Q: The target is a putative pre-16S rRNA nuclease from Verrucomicrobiota.

Target sequence: MNAHPPKEEGSGRLLGVDLGSARIGLALSDELGWMAHPLQTLKRSPESAQEIALIASEKKVTTIIVGLPRNMNGTYGPAAEHCQSFAKELRQLTQATVILWDERLTTAAAARRLHETGLNSKQQRSIIDQVAAQQILQDWMDAQSKIEDGR

Starting minibinder: MKRKKLRKIDRKRKKEIRKLLRKARKNGFKDGEEFAKFAEKVKKILKDIDEEVLKEILRKGAKASLPTMLLLPKKEREKLLREFEEEIEKVVQ

Predicted structure:
Amino acid sequence: MNAHPPKEEGSGRLLGVDLGSARIGLALSDELGWMAHPLQTLKRSPESAQEIALIASEKKVTTIIVGLPRNMNGTYGPAAEHCQSFAKELRQLTQATVILWDERLTTAAAARRLHETGLNSKQQRSIIDQVAAQQILQDWMDAQSKIEDGR
Amino acid sequence: MKRKKLRKIDRKRKKEIRKLLRKARKNGFKDGEEFAKFAEKVKKILKDIDEEVLKEILRKGAKASLPTMLLLPKKEREKLLREFEEEIEKVVQ
Repeated sequence: MNAHPPKEEGSGRLLGVDLGSARIGLALSDELGWMAHPLQTLKRSPESAQEIALIASEKKVTTIIVGLPRNMNGTYGPAAEHCQSFAKELRQLTQATVILWDERLTTAAAARRLHETGLNSKQQRSIIDQVAAQQILQDWMDAQSKIEDGR
Repeated sequence: MKRKKLRKIDRKRKKEIRKLLRKARKNGFKDGEEFAKFAEKVKKILKDIDEEVLKEILRKGAKASLPTMLLLPKKEREKLLREFEEEIEKVVQ
């Protein structure tokens, strides 16, 4: 038990979330926030926000990045509203900072690559979600590094 | 920007990094945490290399290799790992 925690240097890990209708893809960063890697896929349920909060606690996550989907015309639709509601629920269950991050069309690109591999559909779906979450998280991390460099 | 002088990595650490890369080629990564542990070992071995250079190399590995290593046939995984190894060799030479 840490009796006197010093100032958190390097902060905790980051968790990326691709919130789908049936499944949720997760990705995790290293401790320095340099790179994202796939973590796992969850079945979507009423307990999903609680489940993610527990995973965040276990992995010592301090920031959760939830992808905020956009329509092709640049507007937000029902999927974005569901992500906003999910983020609100998640904020009540974790001390980690929850950020909504505007994503590009990551899931379709991953699906196209997976179609070419010959993996079965269950394996493909699980991996697609995790890769999408990884892309969301990595894009956010790269954007923060660019801002810090003044570029 | 100030020119940064790269430190020459010694022969012992070159050997360690190559052993680590060979193990990764043989076994792959079962999940993202295995890749994270691999990357942490690389960071420790190459701690004297310019941090921004090392950061960029590891980011390329994460973007180019990790998600696709879970998906790719053996031949494609070997190609991506060779490319990653080449980036590391540029740094350690």

A: All structures and binding effects here are predictions rather than measurements, and may be mistaken.

Q: What happens on changing the binder's lysine 55 to isoleucine?

A: Lys55 sits in helix 3, but the starting design has no reliable placement on the target, so its contacts are unknown. The variant comes out behind in the prediction. It cannot be placed either, which leaves the loss unexplained. The starting design remains the template, the best design so far, on which each replacement is made.

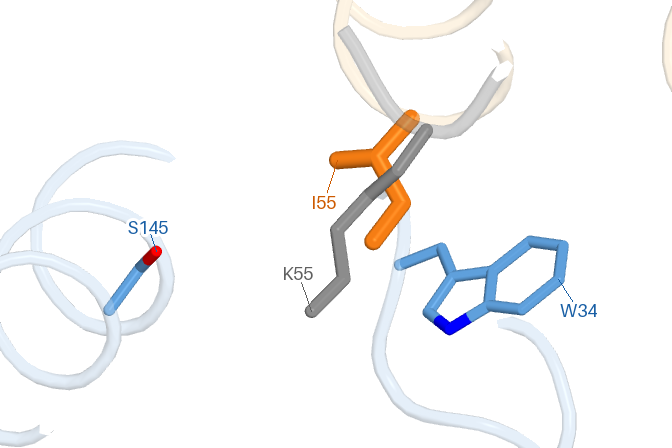
Lysine 55 to isoleucine, with the old side chain in gray, the new one in orange, and target Trp34 and Ser145 in blue. Dashes in these pictures mark polar contacts in a single prediction; the text goes by what most predictions agree on, which may be fewer bonds.

Q: And next door, leucine 54 to arginine?

A: Leu54, also in helix 3, has no assignable partners. Predicted binding is weaker with arginine. The binding mode is still uncertain and offers no explanation, and the template stays.

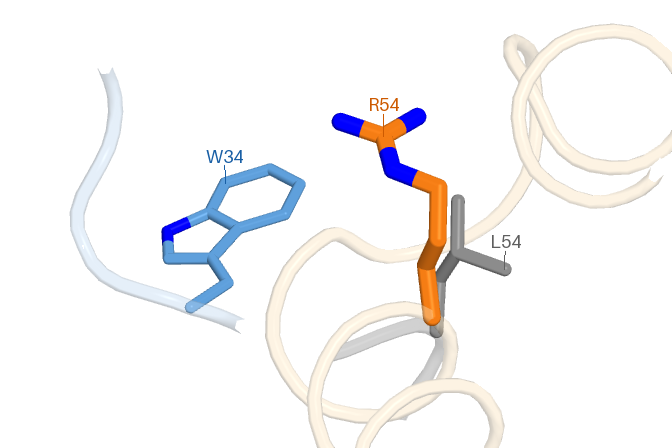
Leucine 54 to arginine, shown with target Trp34.

Q: What about leucine 71 to lysine?

A: Leu71 lies in a binder loop, its contacts likewise unknown. This variant comes out far ahead in the prediction and becomes the template. The binder now takes a defined position, yet Lys71 makes no lasting contact with the target. The benefit may be indirect: an exposed leucine could favor competing arrangements, whereas lysine is comfortable in water.

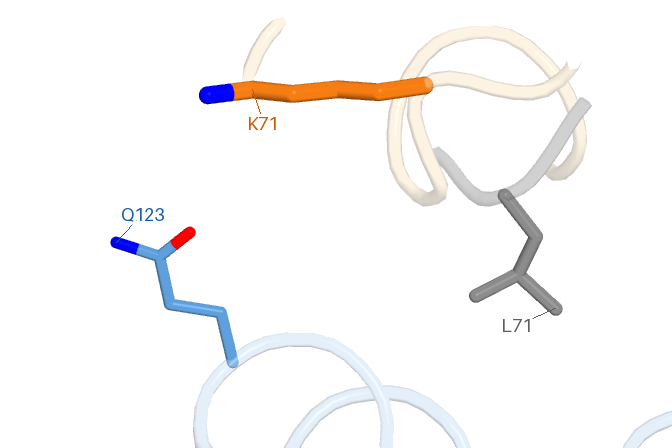
Leucine 71 to lysine near target Gln123, with the earlier binder overlaid on the new pose.

Q: How does arginine 59 to isoleucine fare?

A: Arg59, in helix 3, rests against target Gln138 and forms a salt bridge with target Asp142. Predicted binding is stronger after the replacement, so it is carried forward. Ile59 gives up the salt bridge, keeps Gln138 and adds target Met35. Elsewhere, binder Lys55 gains a hydrogen bond to target Ser145 and binder Leu66 meets target Pro38, while binder Ala39 loses touch with Met35. A compact nonpolar side chain probably suits the methionine and lets the helix settle better.

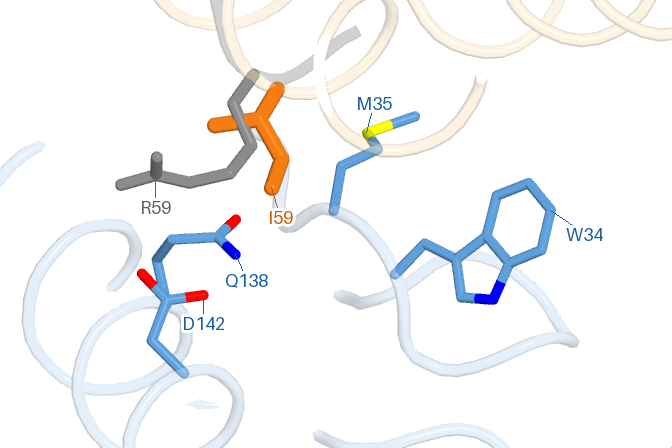
Arginine 59 to isoleucine among target Trp34, Met35, Gln138 and Asp142.

Q: What does the round with glycine 32 to asparagine show?

A: Gly32, in binder helix 2, makes a backbone hydrogen bond to target His37. Asparagine comes out far behind in the prediction and is dropped. The binder can no longer be placed reliably, perhaps because such a close backbone approach leaves no room for a side chain.

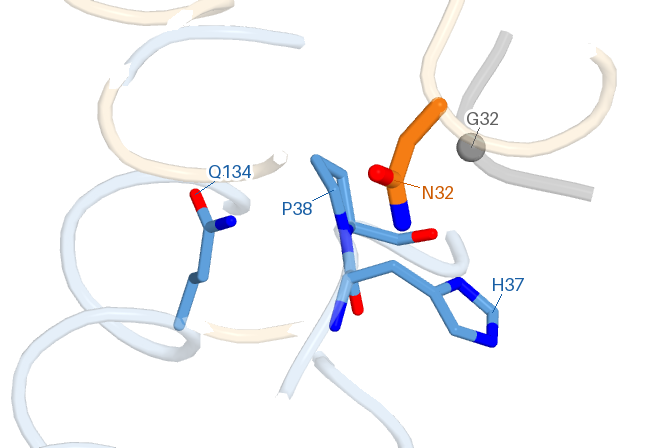
Glycine 32 to asparagine, overlaid on the template's pose, with target His37, Pro38 and Gln134.

Q: And leucine 54 to phenylalanine?

A: In the current template, Leu54 lies against target Trp34. Predicted binding is much weaker with phenylalanine, so leucine stays. No dependable complex emerges. Both side chains are hydrophobic, which suggests that the larger, rigid ring fits poorly beside the tryptophan.

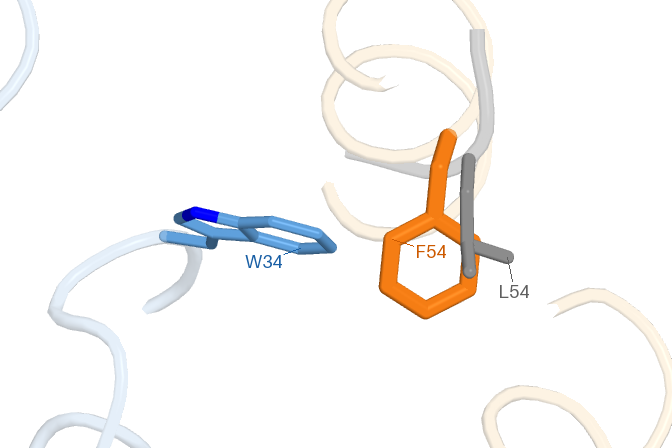
Leucine 54 to phenylalanine, overlaid on the template's pose, beside target Trp34.

Q: What comes of glutamate 51 to proline?

A: Glu51, in helix 3, also touches target Trp34. The two designs come out about level in the prediction, and the template keeps glutamate. Pro51 maintains the contact, so the charge seems dispensable. Proline often disrupts helices, but is probably tolerated this near the start of one.

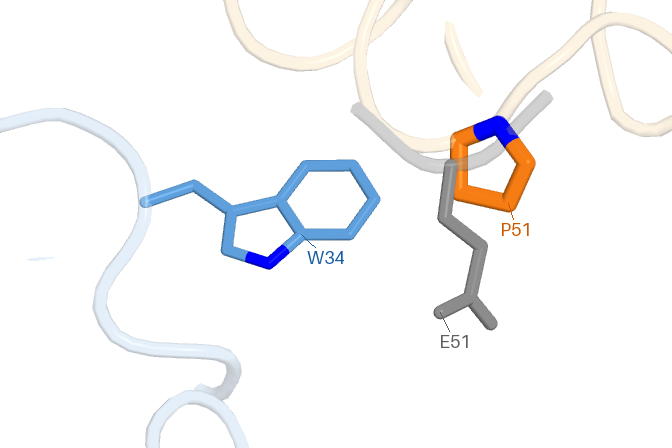
Glutamate 51 to proline next to target Trp34.

Q: How about glycine 32 to histidine?

A: Gly32 supplies the backbone hydrogen bond to target His37. With histidine, predicted binding is far weaker, and glycine is retained. As with asparagine, the binder has no clear placement. Two different side chains giving the same result suggest a need for glycine's small size or its unusual backbone freedom.

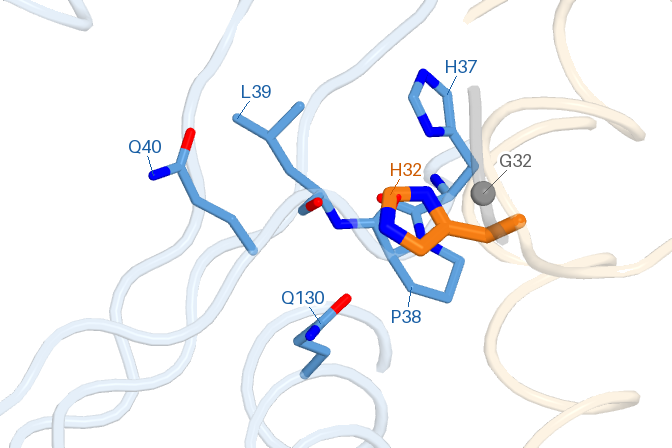
Glycine 32 to histidine, overlaid on the template's pose, with target His37, Pro38, Leu39, Gln40 and Gln130.

Q: What does lysine 71 to phenylalanine do?

A: Lys71 only grazes target Gln123 from its loop. The replacement comes out far behind in the prediction and is set aside. The defined binding mode disappears, which so faint a contact hardly explains. Since leucine and phenylalanine both trail lysine, this position may need a polar or charged residue.

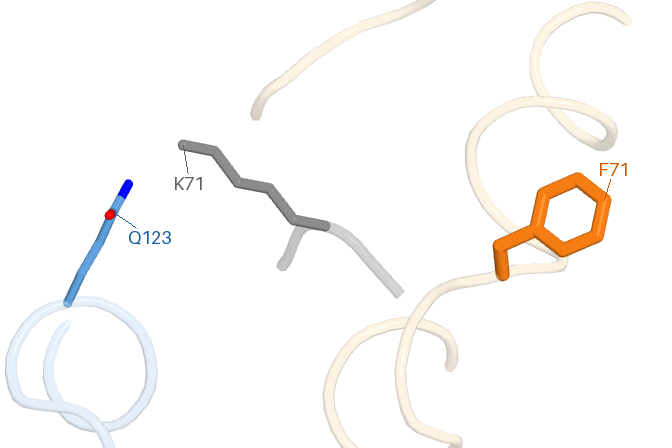
Lysine 71 to phenylalanine, overlaid on the template's pose, near target Gln123.

Q: And lysine 55 to tyrosine?

A: Lys55 leans on target Trp34 and hydrogen-bonds to target Ser145. Predicted binding becomes much weaker, leaving the template unchanged. The variant has no trustworthy pose. Lysine plausibly does two jobs, with its flexible carbon chain on the ring and its amine at the serine, a combination that neither tyrosine nor the earlier isoleucine would easily copy.

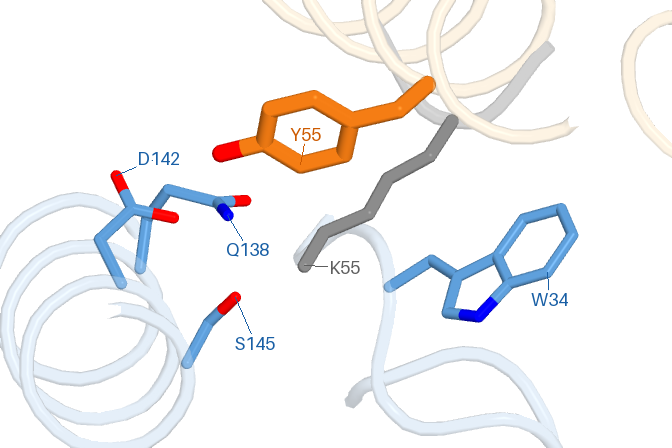
Lysine 55 to tyrosine, overlaid on the template's pose, with target Trp34, Gln138, Asp142 and Ser145.

Q: What happens in the round with isoleucine 59 to valine?

A: Ile59 sits against target Met35 and Gln138. Predicted binding is essentially unchanged, and isoleucine stays. Val59 reaches both partners, so isoleucine's extra carbon appears to add little.

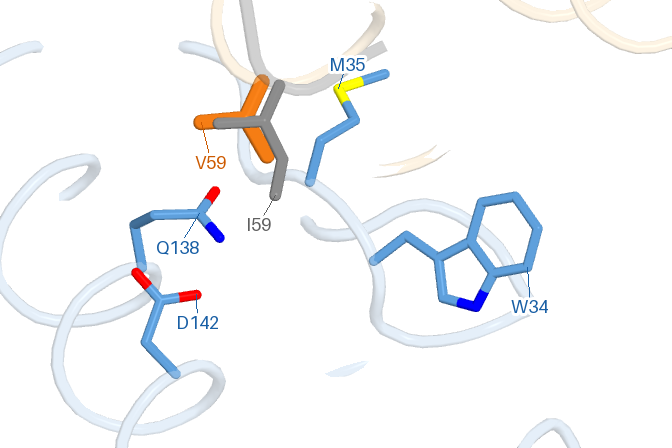
Isoleucine 59 to valine among target Trp34, Met35, Gln138 and Asp142.

Q: What about leucine 66 to isoleucine?

A: Leu66, in helix 3, contacts target Pro38 and Val131. Isoleucine comes out ahead in the prediction and joins the template. Its partners are the same, so the contacts alone do not explain the gain. Branching closer to the backbone may fit this nonpolar patch more snugly.

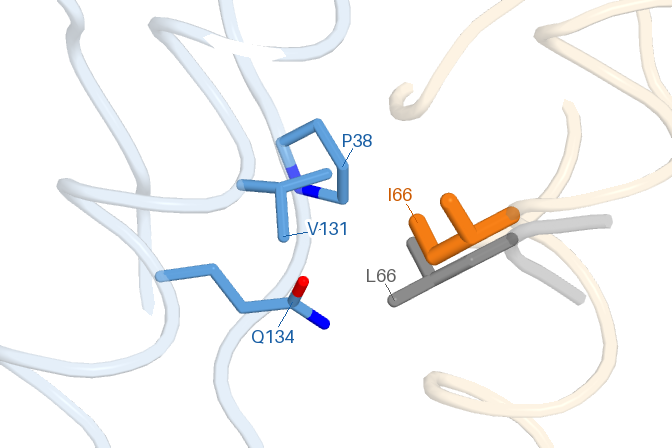
Leucine 66 to isoleucine with target Pro38, Val131 and Gln134.

Q: How does leucine 70 to lysine turn out?

A: Leu70, at the end of helix 3, nestles against target Gln124 and Ile127 and makes a backbone hydrogen bond to Gln124. Predicted binding is far weaker with lysine, which is not kept. Lys70 finds no stable partner and the binder shifts. Binder Leu58 loses target Met35 and binder Met69 loses target Ile127, although binder Ala39 regains Met35. Leucine likely anchors this end of the helix through hydrophobic packing that a charged side chain cannot sustain.

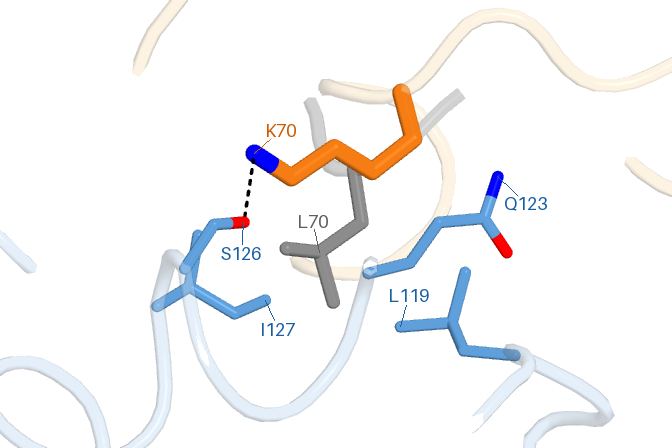
Leucine 70 to lysine, with the earlier binder overlaid on the new pose, near target Leu119, Gln123, Ser126 and Ile127.

Q: And isoleucine 59 to phenylalanine?

A: Ile59 touches both Met35 and Gln138 on the target. The variant comes out far behind in the prediction, so the template stands. Phe59 keeps Gln138 but loses Met35. Isoleucine and valine reach that methionine while arginine and phenylalanine do not, suggesting a site made for a compact branched side chain.

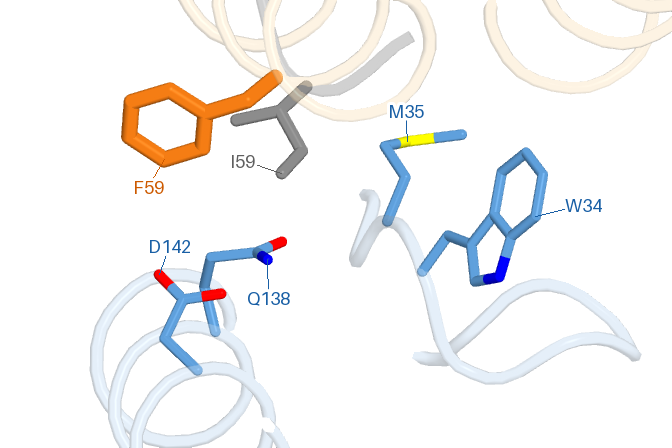
Isoleucine 59 to phenylalanine among target Trp34, Met35, Gln138 and Asp142.

Q: What follows from lysine 43 to methionine?

A: Lys43, in helix 2, forms a salt bridge with target Asp30. The prediction puts the designs roughly even, and lysine remains. Met43 rests on target Leu32 instead, so a nonpolar contact apparently makes up for the lost charge pair.

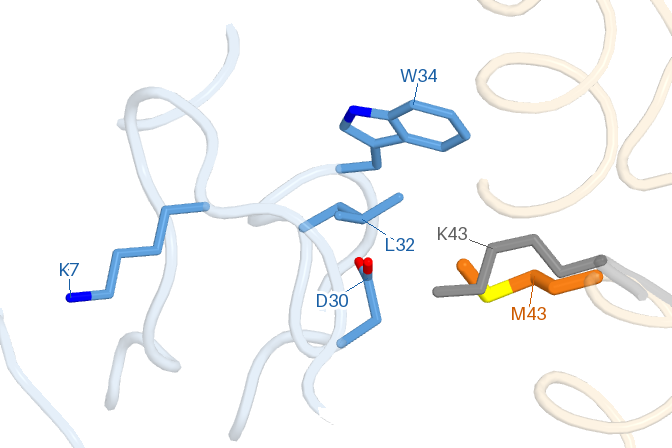
Lysine 43 to methionine with target Lys7, Asp30, Leu32 and Trp34.

Q: What about leucine 70 to proline?

A: Leu70 contacts target Gln124 and Ile127, with its backbone hydrogen-bonded to the glutamine. Proline makes predicted binding much weaker and is discarded. No credible pose remains. Proline may distort the helix end and, like lysine, probably cannot replace leucine's packing.

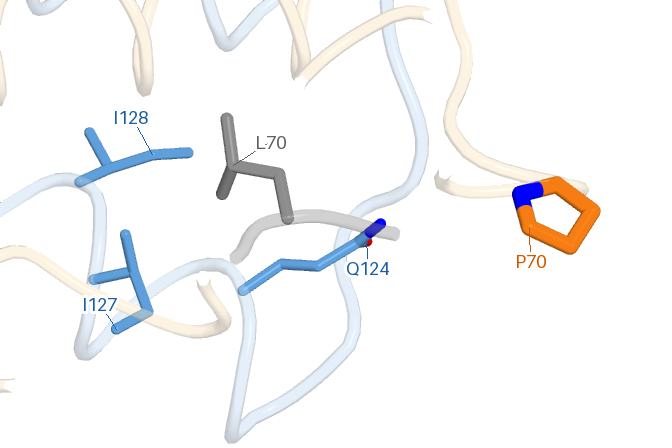
Leucine 70 to proline, overlaid on the template's pose, with target Gln124, Ile127 and Ile128.

Q: Which design is best overall?

A: It is the template carrying leucine 71 to lysine, arginine 59 to isoleucine and leucine 66 to isoleucine. It comes out far ahead of the start in the prediction, with a confidently modelled interface.

Its sequence is: MKRKKLRKIDRKRKKEIRKLLRKARKNGFKDGEEFAKFAEKVKKILKDIDEEVLKEILIKGAKASIPTMLKLPKKEREKLLREFEEEIEKVVQ

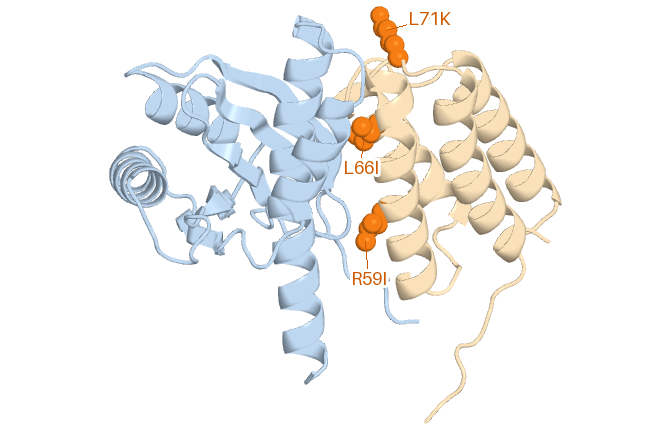
The whole final complex, with the target in pale blue, the binder in pale orange and side chains that differ from the start as orange spheres.

Q: What does this target want from a binder?

A: The predictions favor closely fitting aliphatic side chains along binder helix 3. Leu54 covers target Trp34, isoleucine or valine at 59 meets target Met35, Ile66 fits target Pro38 and Val131, and Leu70 holds target Gln124 and Ile127. Binder Leu58, Ala62 and Met69 extend this surface, and Glu33, Phe35 and Ala36 add contacts from helix 2, though no round tests these.

They also favor glycine at binder position 32 for the backbone bond to target His37, lysine at 55 to span target Trp34 and Ser145, and lysine in the loop at 71. Binder positions 43 and 51 are more forgiving, accepting methionine and proline respectively. The predictions argue against adding a side chain at 32, aromatic rings at 54, 55 or 59, hydrophobic residues at 71, and lysine or proline at 70. Arginine at 54 and isoleucine at 55 are also disfavored, though only tested before the binder has a defined pose.